The target is small ribosomal subunit protein eS17, a component of the small subunit of the ribosome. The chain modelled here may be only one domain of it.

Target sequence: MGNIRQTNIKNISERLINNYQNVFSKDFEKNKHLVTKYSTIKSKVIRNRVAGYITRRMSLKTTITE

The binder is a minibinder of 80 residues, with three helices joined by loops.

Starting binder sequence: PSEEMIDSLVDRILRFLARKDISLDEQADDPDEMYEITMLIVKRIGAGEEGEALLRRRSSKVLSRLIAKYRAYKAAKANQ

Predicted complex (target, then binder):
Amino acid sequence: MGNIRQTNIKNISERLINNYQNVFSKDFEKNKHLVTKYSTIKSKVIRNRVAGYITRRMSLKTTITE
Amino acid sequence: PSEEMIDSLVDRILRFLARKDISLDEQADDPDEMYEITMLIVKRIGAGEEGEALLRRRSSKVLSRLIAKYRAYKAAKANQ
Repeated sequence: MGNIRQTNIKNISERLINNYQNVFSKDFEKNKHLVTKYSTIKSKVIRNRVAGYITRRMSLKTTITE
Repeated sequence: PSEEMIDSLVDRILRFLARKDISLDEQADDPDEMYEITMLIVKRIGAGEEGEALLRRRSSKVLSRLIAKYRAYKAAKANQ
């Protein structure tokens, strides 16, 4: 059960992906700006971790579908 | 659905992971993400509605066997 890294990062990231479908990509720098635009997260460290999670998830999906 | 159908689907998924050199180490400990990724693979390998239905109806067994075989494959590869 539980994510040993950070449960809040995963939950936040999944909510963003679900709420803004087709906005995110496999480009970390673009995702970083999008997280800032679409969230109220104030911590840069947390935003970067969220963007990293989103980027890895989008990259995996791309590898499977291409 | 028979055990043979489950094993056949799991073997196809594992071959796909090996061909694409995909790591599921992070996903194997997250059942919801593991299911999502596995369904994408089932669709990508062309298992049809039969394969998708099998995963939906028997997800616990399909995923547990997939994870077990994946981990065995990774352990064998690391020893080579």

All structures and binding outcomes in these notes are computed estimates, and only experiments could confirm them.

The site lies mostly on helical parts of the target. It is rich in positive charge, from target Lys10, Arg56, Arg57 and Lys61, with an acidic spot at target Glu14. Between the charges sit greasy or partly greasy residues: target Tyr53, Leu60, Thr63 and Ile64, with Thr65 and Glu66 at the edge.

The starting binder met this surface with helix 1, helix 2 and the loop between them. Binder Phe16, Ile22, Ile37, Leu40 and Ile41 covered the greasy part, while binder Glu26, Asp30 and Glu36 paired with the target's positive charges. Binder Lys20 and Arg44 hydrogen-bonded to the target's backbone. Each candidate below was built on the best design so far and compared with it.

## Candidate 1: Lys20Tyr and Glu26Tyr

These changes fell at the end of helix 1 and in the loop after it. Grafting Lys20Tyr and Glu26Tyr onto the best design so far was predicted to loosen its grip on the target severely, so neither was kept. Binder Lys20 had hydrogen-bonded to the backbone of target Glu66, and binder Glu26 had formed a salt bridge with target Arg56. The model could not place either tyrosine reliably. The lost charge at position 26 may have contributed, since tyrosine cannot replace a salt bridge, but the pair was not separated.

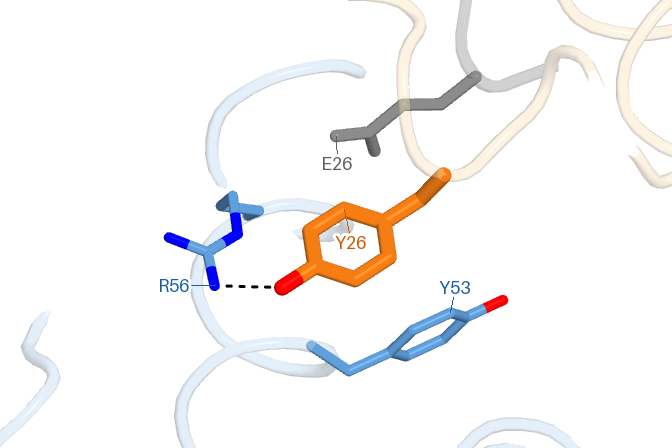
Close-up of Glu26Tyr, with the old side chain in gray, the new one in orange, and target Tyr53 and Arg56 in blue. Dashes in these pictures mark polar contacts in a single prediction; the text counts only contacts that most of the models share.

## Candidate 2: Phe16Ile and Asp30Pro

One change was in helix 1, the other in the loop leading to helix 2. The variant carrying both was predicted to bind the target far less avidly than the best design so far, which stayed as it was. Binder Phe16 had packed against target Ile64. Binder Asp30 had paired with target Lys10, though it also sat near the like charge of target Glu14. Neither new side chain had a dependable position. Proline carries no charge to offer Lys10, a plausible part of the loss, but the two changes cannot be told apart.

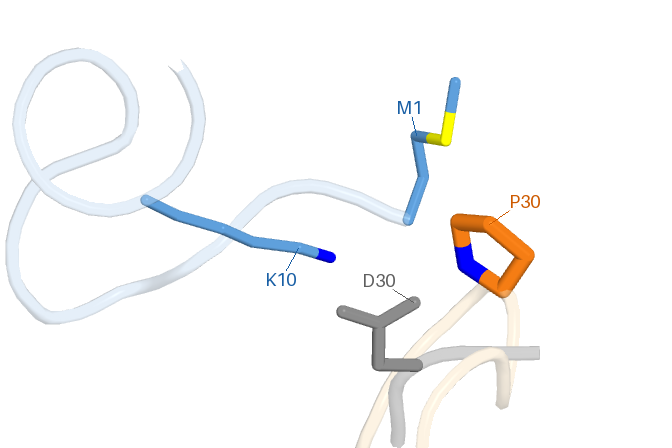
Close-up of Asp30Pro laid onto the earlier design's pose, with target Met1 and Lys10.

## Candidate 3: Glu36Gln

This change, in helix 2, swapped an acid for its neutral look-alike. The complex between the target and the Glu36Gln variant was predicted to be about as tight as before, and the change was not carried forward. Binder Glu36 had formed salt bridges with target Arg57 and Lys61; Gln36 made only slight contact with Arg57. Elsewhere, binder Asp30 no longer sat close to target Glu14. Relief from that like-charge contact may have offset the lost salt bridges.

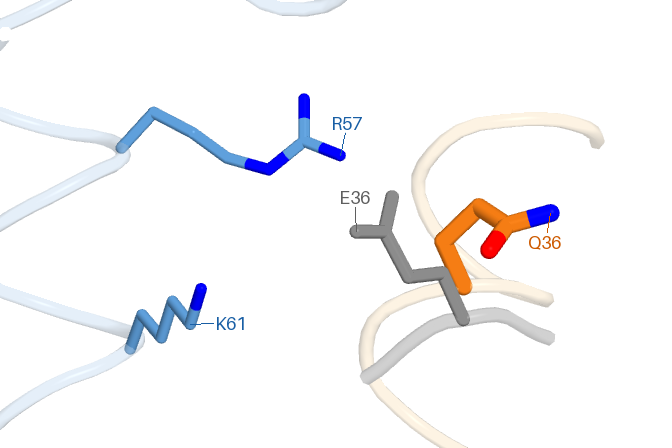
Close-up of Glu36Gln, with target Arg57 and Lys61.

## Candidate 4: Ser59Pro and Ala72Lys

Both changes were in helix 3, away from the interface. Introducing Ser59Pro and Ala72Lys into the binder was predicted to decrease its affinity for the target drastically, and the best design so far was retained. Neither original residue had a steady contact with the target, and neither replacement could be placed with confidence. The contacts therefore do not explain the result. A change in the binder's own fold is possible, but nothing here shows it.

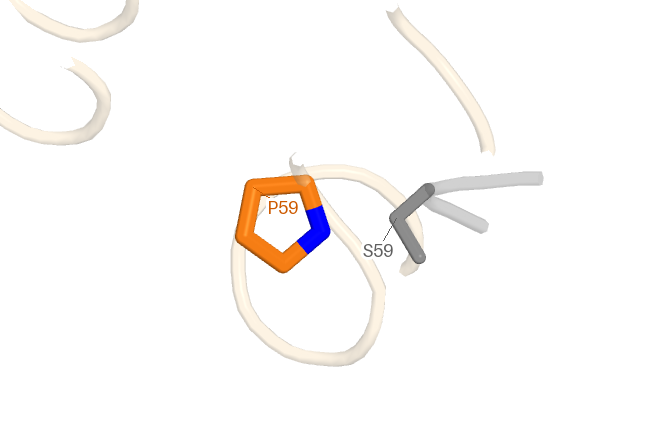
Close-up of Ser59Pro laid onto the earlier design's pose, with no target residue close enough to be drawn.

## Candidate 5: Arg44Tyr

Position 44 is in helix 2, facing the edge of the site. If I had to sum up the predicted effect of Arg44Tyr in a word, it'd be worse; the change was dropped. Binder Arg44 had packed on target Ile64 and Thr65 and hydrogen-bonded to the backbone of Ile64. Tyr44 kept the packing but moved the hydrogen bond to the backbone of Thr65. Meanwhile, binder Glu36 lost its salt bridges with target Arg57 and Lys61 and came near target Glu14. That poorer charge pairing probably outweighed two gains, a salt bridge from binder Glu33 to target Arg56 and packing of binder Ile22 on target Ile64.

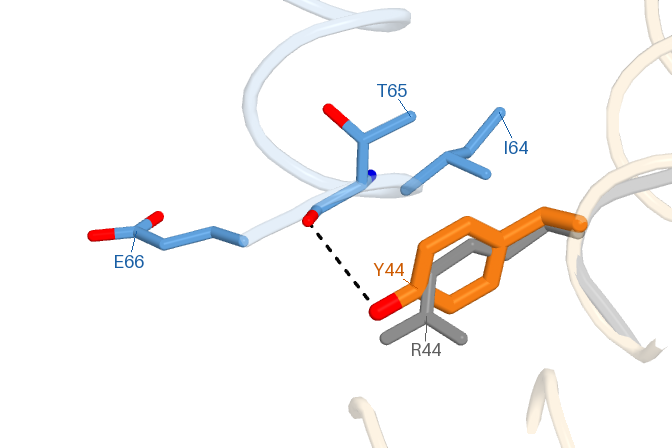
Close-up of Arg44Tyr, the old binder laid onto the new pose, with target Ile64, Thr65 and Glu66.

## Candidate 6: Met5Gln and Gln27Trp

The first change was in helix 1, the second in the loop between helices 1 and 2. Grafting Met5Gln and Gln27Trp onto the best design so far was predicted to improve its grip on the target, and this pair became the new best. Position 5 had no steady target contact before or after. Binder Gln27 had packed only on target Leu60, whereas Trp27 spread over target Tyr53, Arg56, Arg57 and Leu60. A large aromatic surface suits that mix of greasy and cationic neighbours, so the tryptophan is the likelier contributor, although the two were never tested apart. The gain came despite the loss of the salt bridge between binder Glu36 and target Lys61.

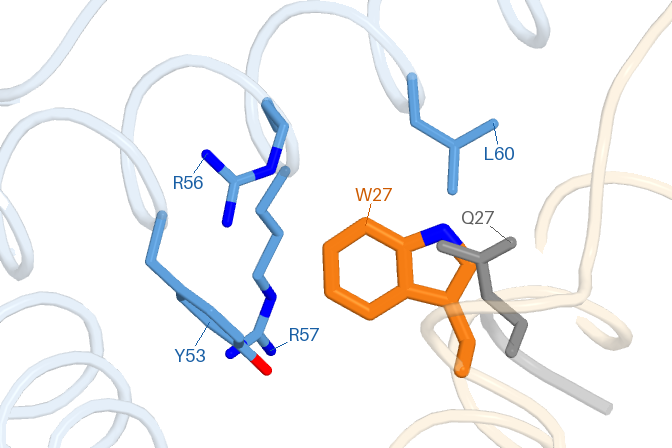
Close-up of Gln27Trp, with target Tyr53, Arg56, Arg57 and Leu60.

## Candidate 7: Glu36Gln, on the new background

The change from candidate 3 was now made beside Trp27. The Glu36Gln variant was predicted to bind the target more avidly than the best design so far, and it was carried forward. Binder Glu36 had kept its packing and salt bridge with target Arg57. Gln36 only brushed target Asn18 and Arg57. The contacts do not explain why giving up a salt bridge helped. What the comparison does teach is that a change can be neutral on one background and favourable on another.

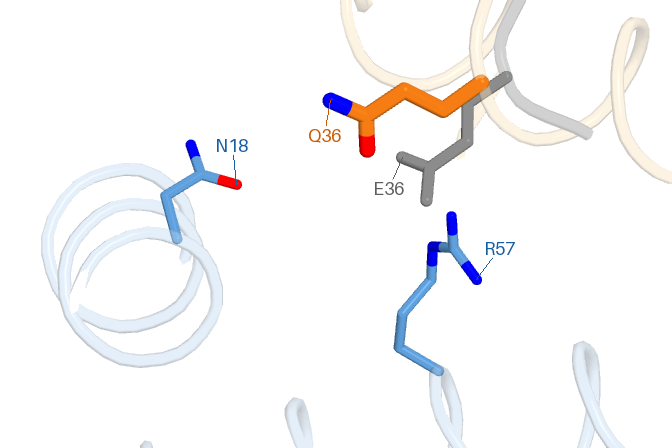
Close-up of Glu36Gln on the updated design, with target Asn18 and Arg57.

## Candidate 8: Asp7Asn and Ala28Met

Here one change was in helix 1 and the other in the loop beside Trp27. The complex between the target and this variant was predicted to be about as tight as that of the best design so far, which was kept. Neither position had a steady target contact, before or after. The one recorded difference was that binder Trp27 now packed on target Tyr53. With both changed residues off the interface, a small effect is unsurprising.

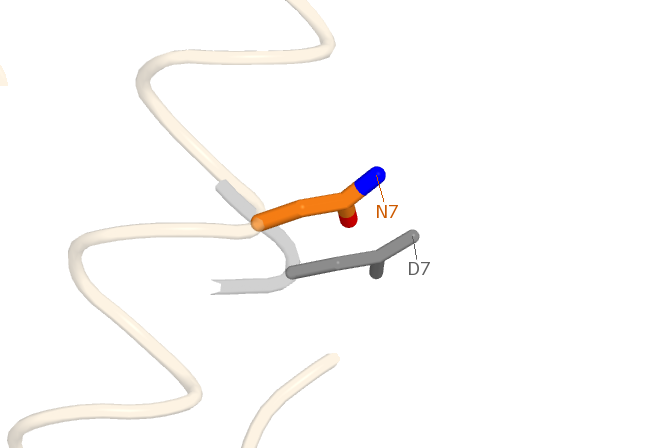
Close-up of Asp7Asn, with no target residue close enough to be drawn.

## Candidate 9: Ile37Tyr

Position 37 is in helix 2, over the greasy part of the site. Introducing Ile37Tyr into the binder was predicted to decrease its affinity for the target greatly, so isoleucine stayed. Binder Ile37 had packed on target Leu60. Tyr37 seemed to do more, packing on target Arg57, Leu60 and Ile64 and hydrogen-bonding to Arg57. Yet binder Glu26 lost its packing on target Arg56, and Trp27 lost its packing on Arg57. The bulkier ring may have disturbed these neighbours, a reminder that more contacts at one position need not mean a better interface.

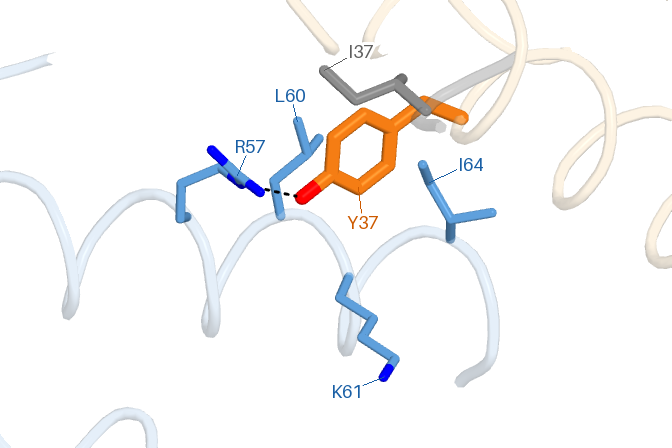
Close-up of Ile37Tyr, with target Arg57, Leu60, Lys61 and Ile64.

## Candidate 10: Ile22Tyr and Ile37Ser

These changes replaced two greasy residues, one in the loop and one in helix 2. If I had to sum up their predicted effect in a word, it'd be worse, and by a wide margin; the pair was rejected. Binder Ile22 had packed on target Leu60 and Thr63, and binder Ile37 on Leu60. The model offered no reliable placement for either new residue. Serine is too small and polar to replace isoleucine's greasy contact, which may account for some of the loss, but the changes were made together.

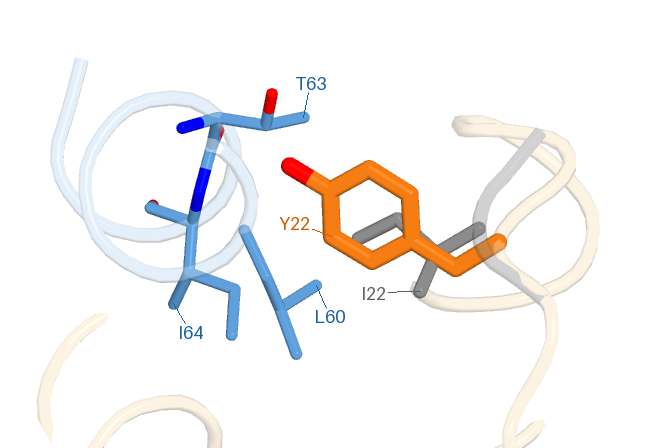
Close-up of Ile22Tyr laid onto the earlier design's pose, with target Leu60, Thr63 and Ile64.

## Candidate 11: Ile41Met

This helix 2 change exchanged one greasy side chain for another. Grafting Ile41Met onto the best design so far was predicted to leave its grip on the target essentially unchanged, and the change was not adopted. Binder Ile41 had packed on target Ile64, and Met41 did the same. Keeping a greasy partner for Ile64 probably preserved what mattered.

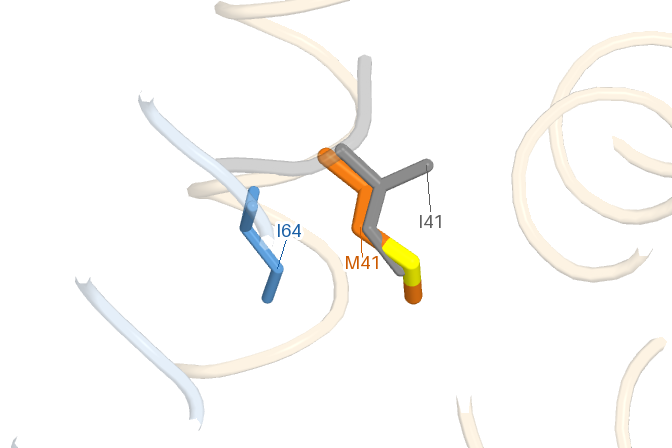
Close-up of Ile41Met, with target Ile64.

## Candidate 12: Ile37Met

Position 37 now received a greasy side chain without a ring. The Ile37Met variant was predicted to bind the target far less avidly than the best design so far, which was left alone. Met37 still packed on target Leu60, as Ile37 had, and binder Lys20 even gained packing on target Thr63. The contacts do not account for so large a drop. Set beside candidate 9, it suggests that greasiness alone is not enough at this position.

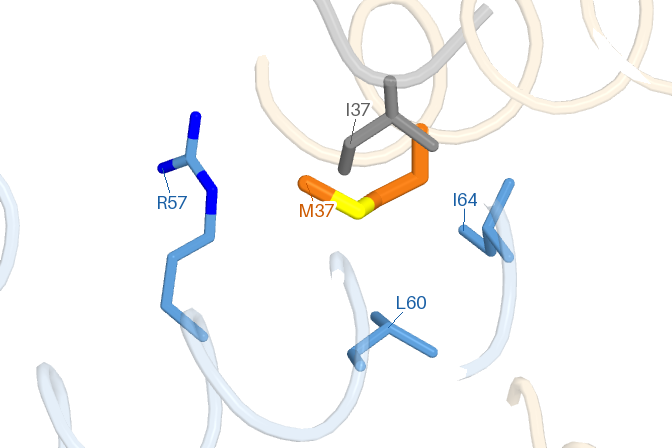
Close-up of Ile37Met, with target Arg57, Leu60 and Ile64.

## Candidate 13: Glu33Pro

Position 33 is in helix 2, near target Glu14. The complex between the target and the Glu33Pro variant was predicted to be tighter than that of the best design so far, and it became the new best. Binder Glu33 had a salt bridge with target Arg57, but it also packed on target Glu14, acid against acid. Pro33 kept the packing on Glu14 without the charge, and binder Asp30 no longer sat close to Glu14 either. Less like-charge repulsion is a reasonable explanation. Binder Trp27 also gained packing on target Tyr53, and Ile37 on Arg57.

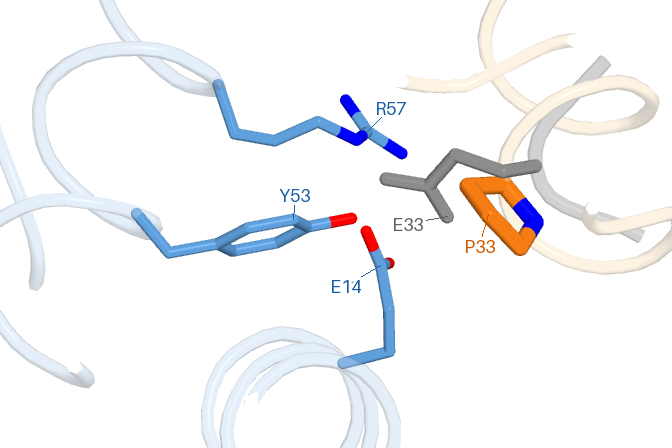
Close-up of Glu33Pro, with target Glu14, Tyr53 and Arg57.

## Candidate 14: Ile22Asn

This loop change put a polar side chain in place of a greasy one. Introducing Ile22Asn into the binder was predicted to decrease its affinity for the target sharply, and isoleucine was retained. Binder Ile22 had packed on target Leu60 and Thr63; Asn22 could not be positioned with confidence. A polar amide is probably a poor substitute for greasy packing here.

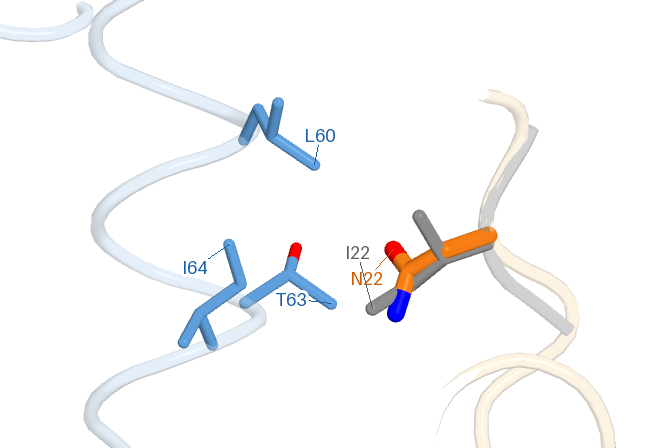
Close-up of Ile22Asn laid onto the earlier design's pose, with target Leu60, Thr63 and Ile64.

## Candidate 15: Ile41Met, with Pro33 in place

The change from candidate 11 was repeated on the updated design. If I had to sum up its predicted effect in a word, it'd be neutral, and the best design so far stood. Both the old isoleucine and the new methionine packed on target Ile64. The agreement across two backgrounds suggests that this spot tolerates either greasy shape.

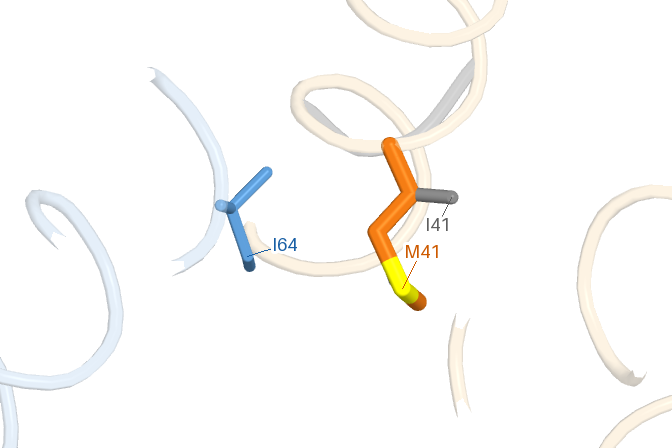
Close-up of Ile41Met on the updated design, with target Ile64.

## Candidate 16: Glu26Asp and Trp27Ala

Two neighbouring loop residues were shortened together. Grafting Glu26Asp and Trp27Ala onto the best design so far was predicted to loosen its grip on the target badly, so both were discarded. Asp26 kept the salt bridge with target Arg56 and the hydrogen bond from the binder's backbone to target Lys10, but lost the packing on Tyr53 and Arg56. Ala27 lost everything Trp27 had: packing on target Tyr53, Arg57 and Leu60, and a hydrogen bond to Tyr53. The missing aromatic bulk is a likely cause, though the shorter acid may have contributed too.

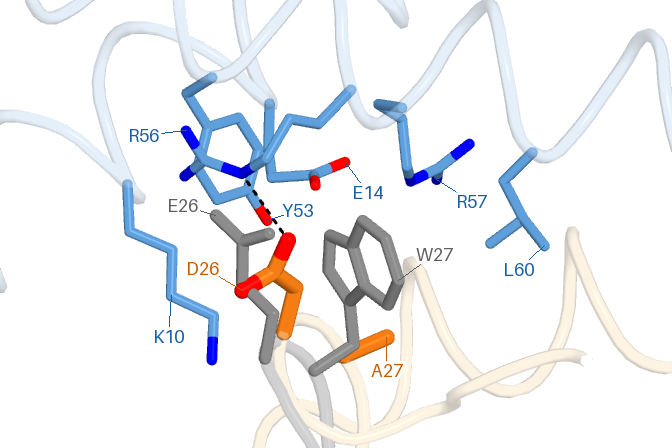
Close-up of Glu26Asp and Trp27Ala, with target Lys10, Glu14, Tyr53, Arg56, Arg57 and Leu60.

## Candidate 17: Glu26Pro and Leu40Phe

This pair joined a loop change to one in helix 2. The variant was predicted to bind the target far less avidly than the best design so far, and it was set aside. Binder Glu26 had its salt bridge with target Arg56, its packing there and on Tyr53, and its backbone hydrogen bond to Lys10. Binder Leu40 had packed on target Lys61 and Ile64. Neither replacement had a trustworthy position. Proline cannot supply the lost negative charge, but this pair alone does not show how the damage was shared.

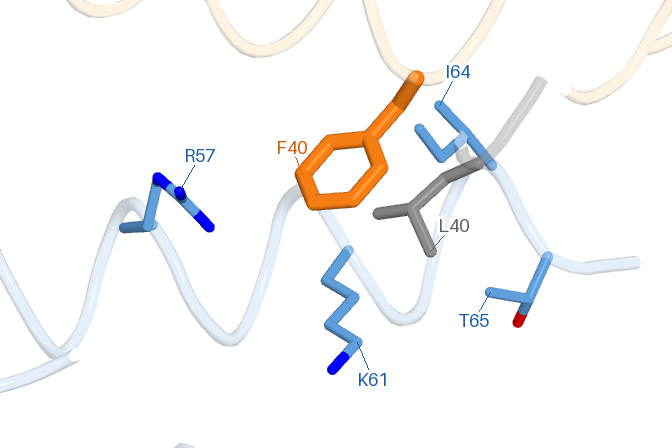
Close-up of Leu40Phe from the paired variant, with target Arg57, Lys61, Ile64 and Thr65.

## Candidate 18: Leu40Phe

The helix 2 change was now made on its own. The complex between the target and the Leu40Phe variant was predicted to be less tight than that of the best design so far, so leucine stayed. Phe40 packed on the same target residues as Leu40 had, Lys61 and Ile64, so the contacts do not explain the loss. It was smaller than the drop for candidate 17, which suggests that Glu26Pro did harm of its own there.

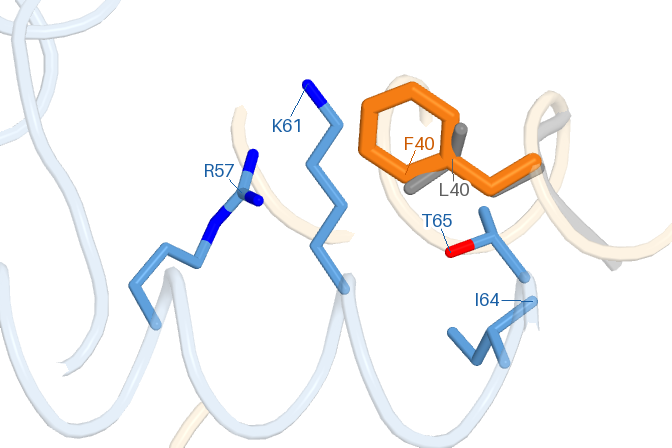
Close-up of Leu40Phe alone, with target Arg57, Lys61, Ile64 and Thr65.

## The overall best and what this target wants

The overall best was candidate 13, carrying Met5Gln, Gln27Trp, Glu36Gln and Glu33Pro. It was predicted to bind far better than the starting design.

Final binder sequence: PSEEQIDSLVDRILRFLARKDISLDEWADDPDPMYQITMLIVKRIGAGEEGEALLRRRSSKVLSRLIAKYRAYKAAKANQ

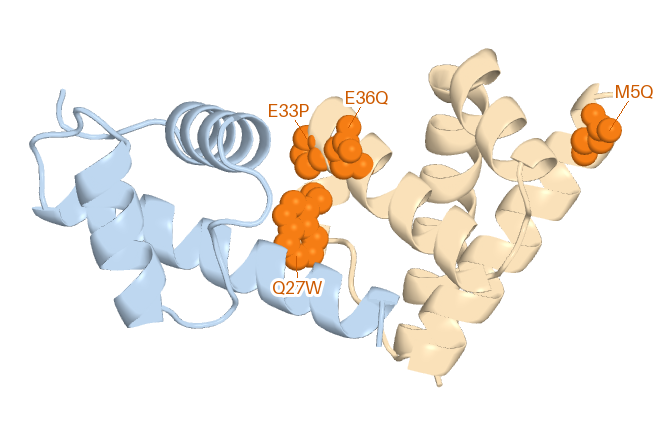
The whole final complex, with the target in pale blue, the binder in pale orange, and the side chains that differ from the start as orange spheres.

The predictions favor a greasy core facing target Leu60, Thr63 and Ile64. Binder positions 22 and 37 are best left as isoleucine: every replacement tried there came out far worse, although Ile22Tyr and Ile37Ser were tested only together. Leucine is favored over phenylalanine at 40, while 41 accepts isoleucine or methionine. Phe16 also packs on Ile64, but its own worth was never isolated.

In the loop, the predictions favor a broad aromatic at 27, against target Tyr53, Arg57 and Leu60, and a glutamate at 26, facing Arg56. Every change at 26 accompanied a large loss, though always with a partner change. Asp30 pairs with target Lys10 and seems worth keeping, with the same caution. At the far edge, arginine is favored over tyrosine at 44, and Lys20 reaches the backbone of Glu66, though it was tested only in a pair.

Positive charge on the target does not make every added acid useful. Near target Glu14, uncharged proline was favored over glutamate at 33, and at 36 neutral glutamine did as well or better, depending on the background. What to avoid, then, is polar or ill-fitting side chains in the greasy core, acids crowding Glu14, and the assumption that positions off the interface are free to change: the helix 3 pair, touching nothing on the target, was still predicted to be costly.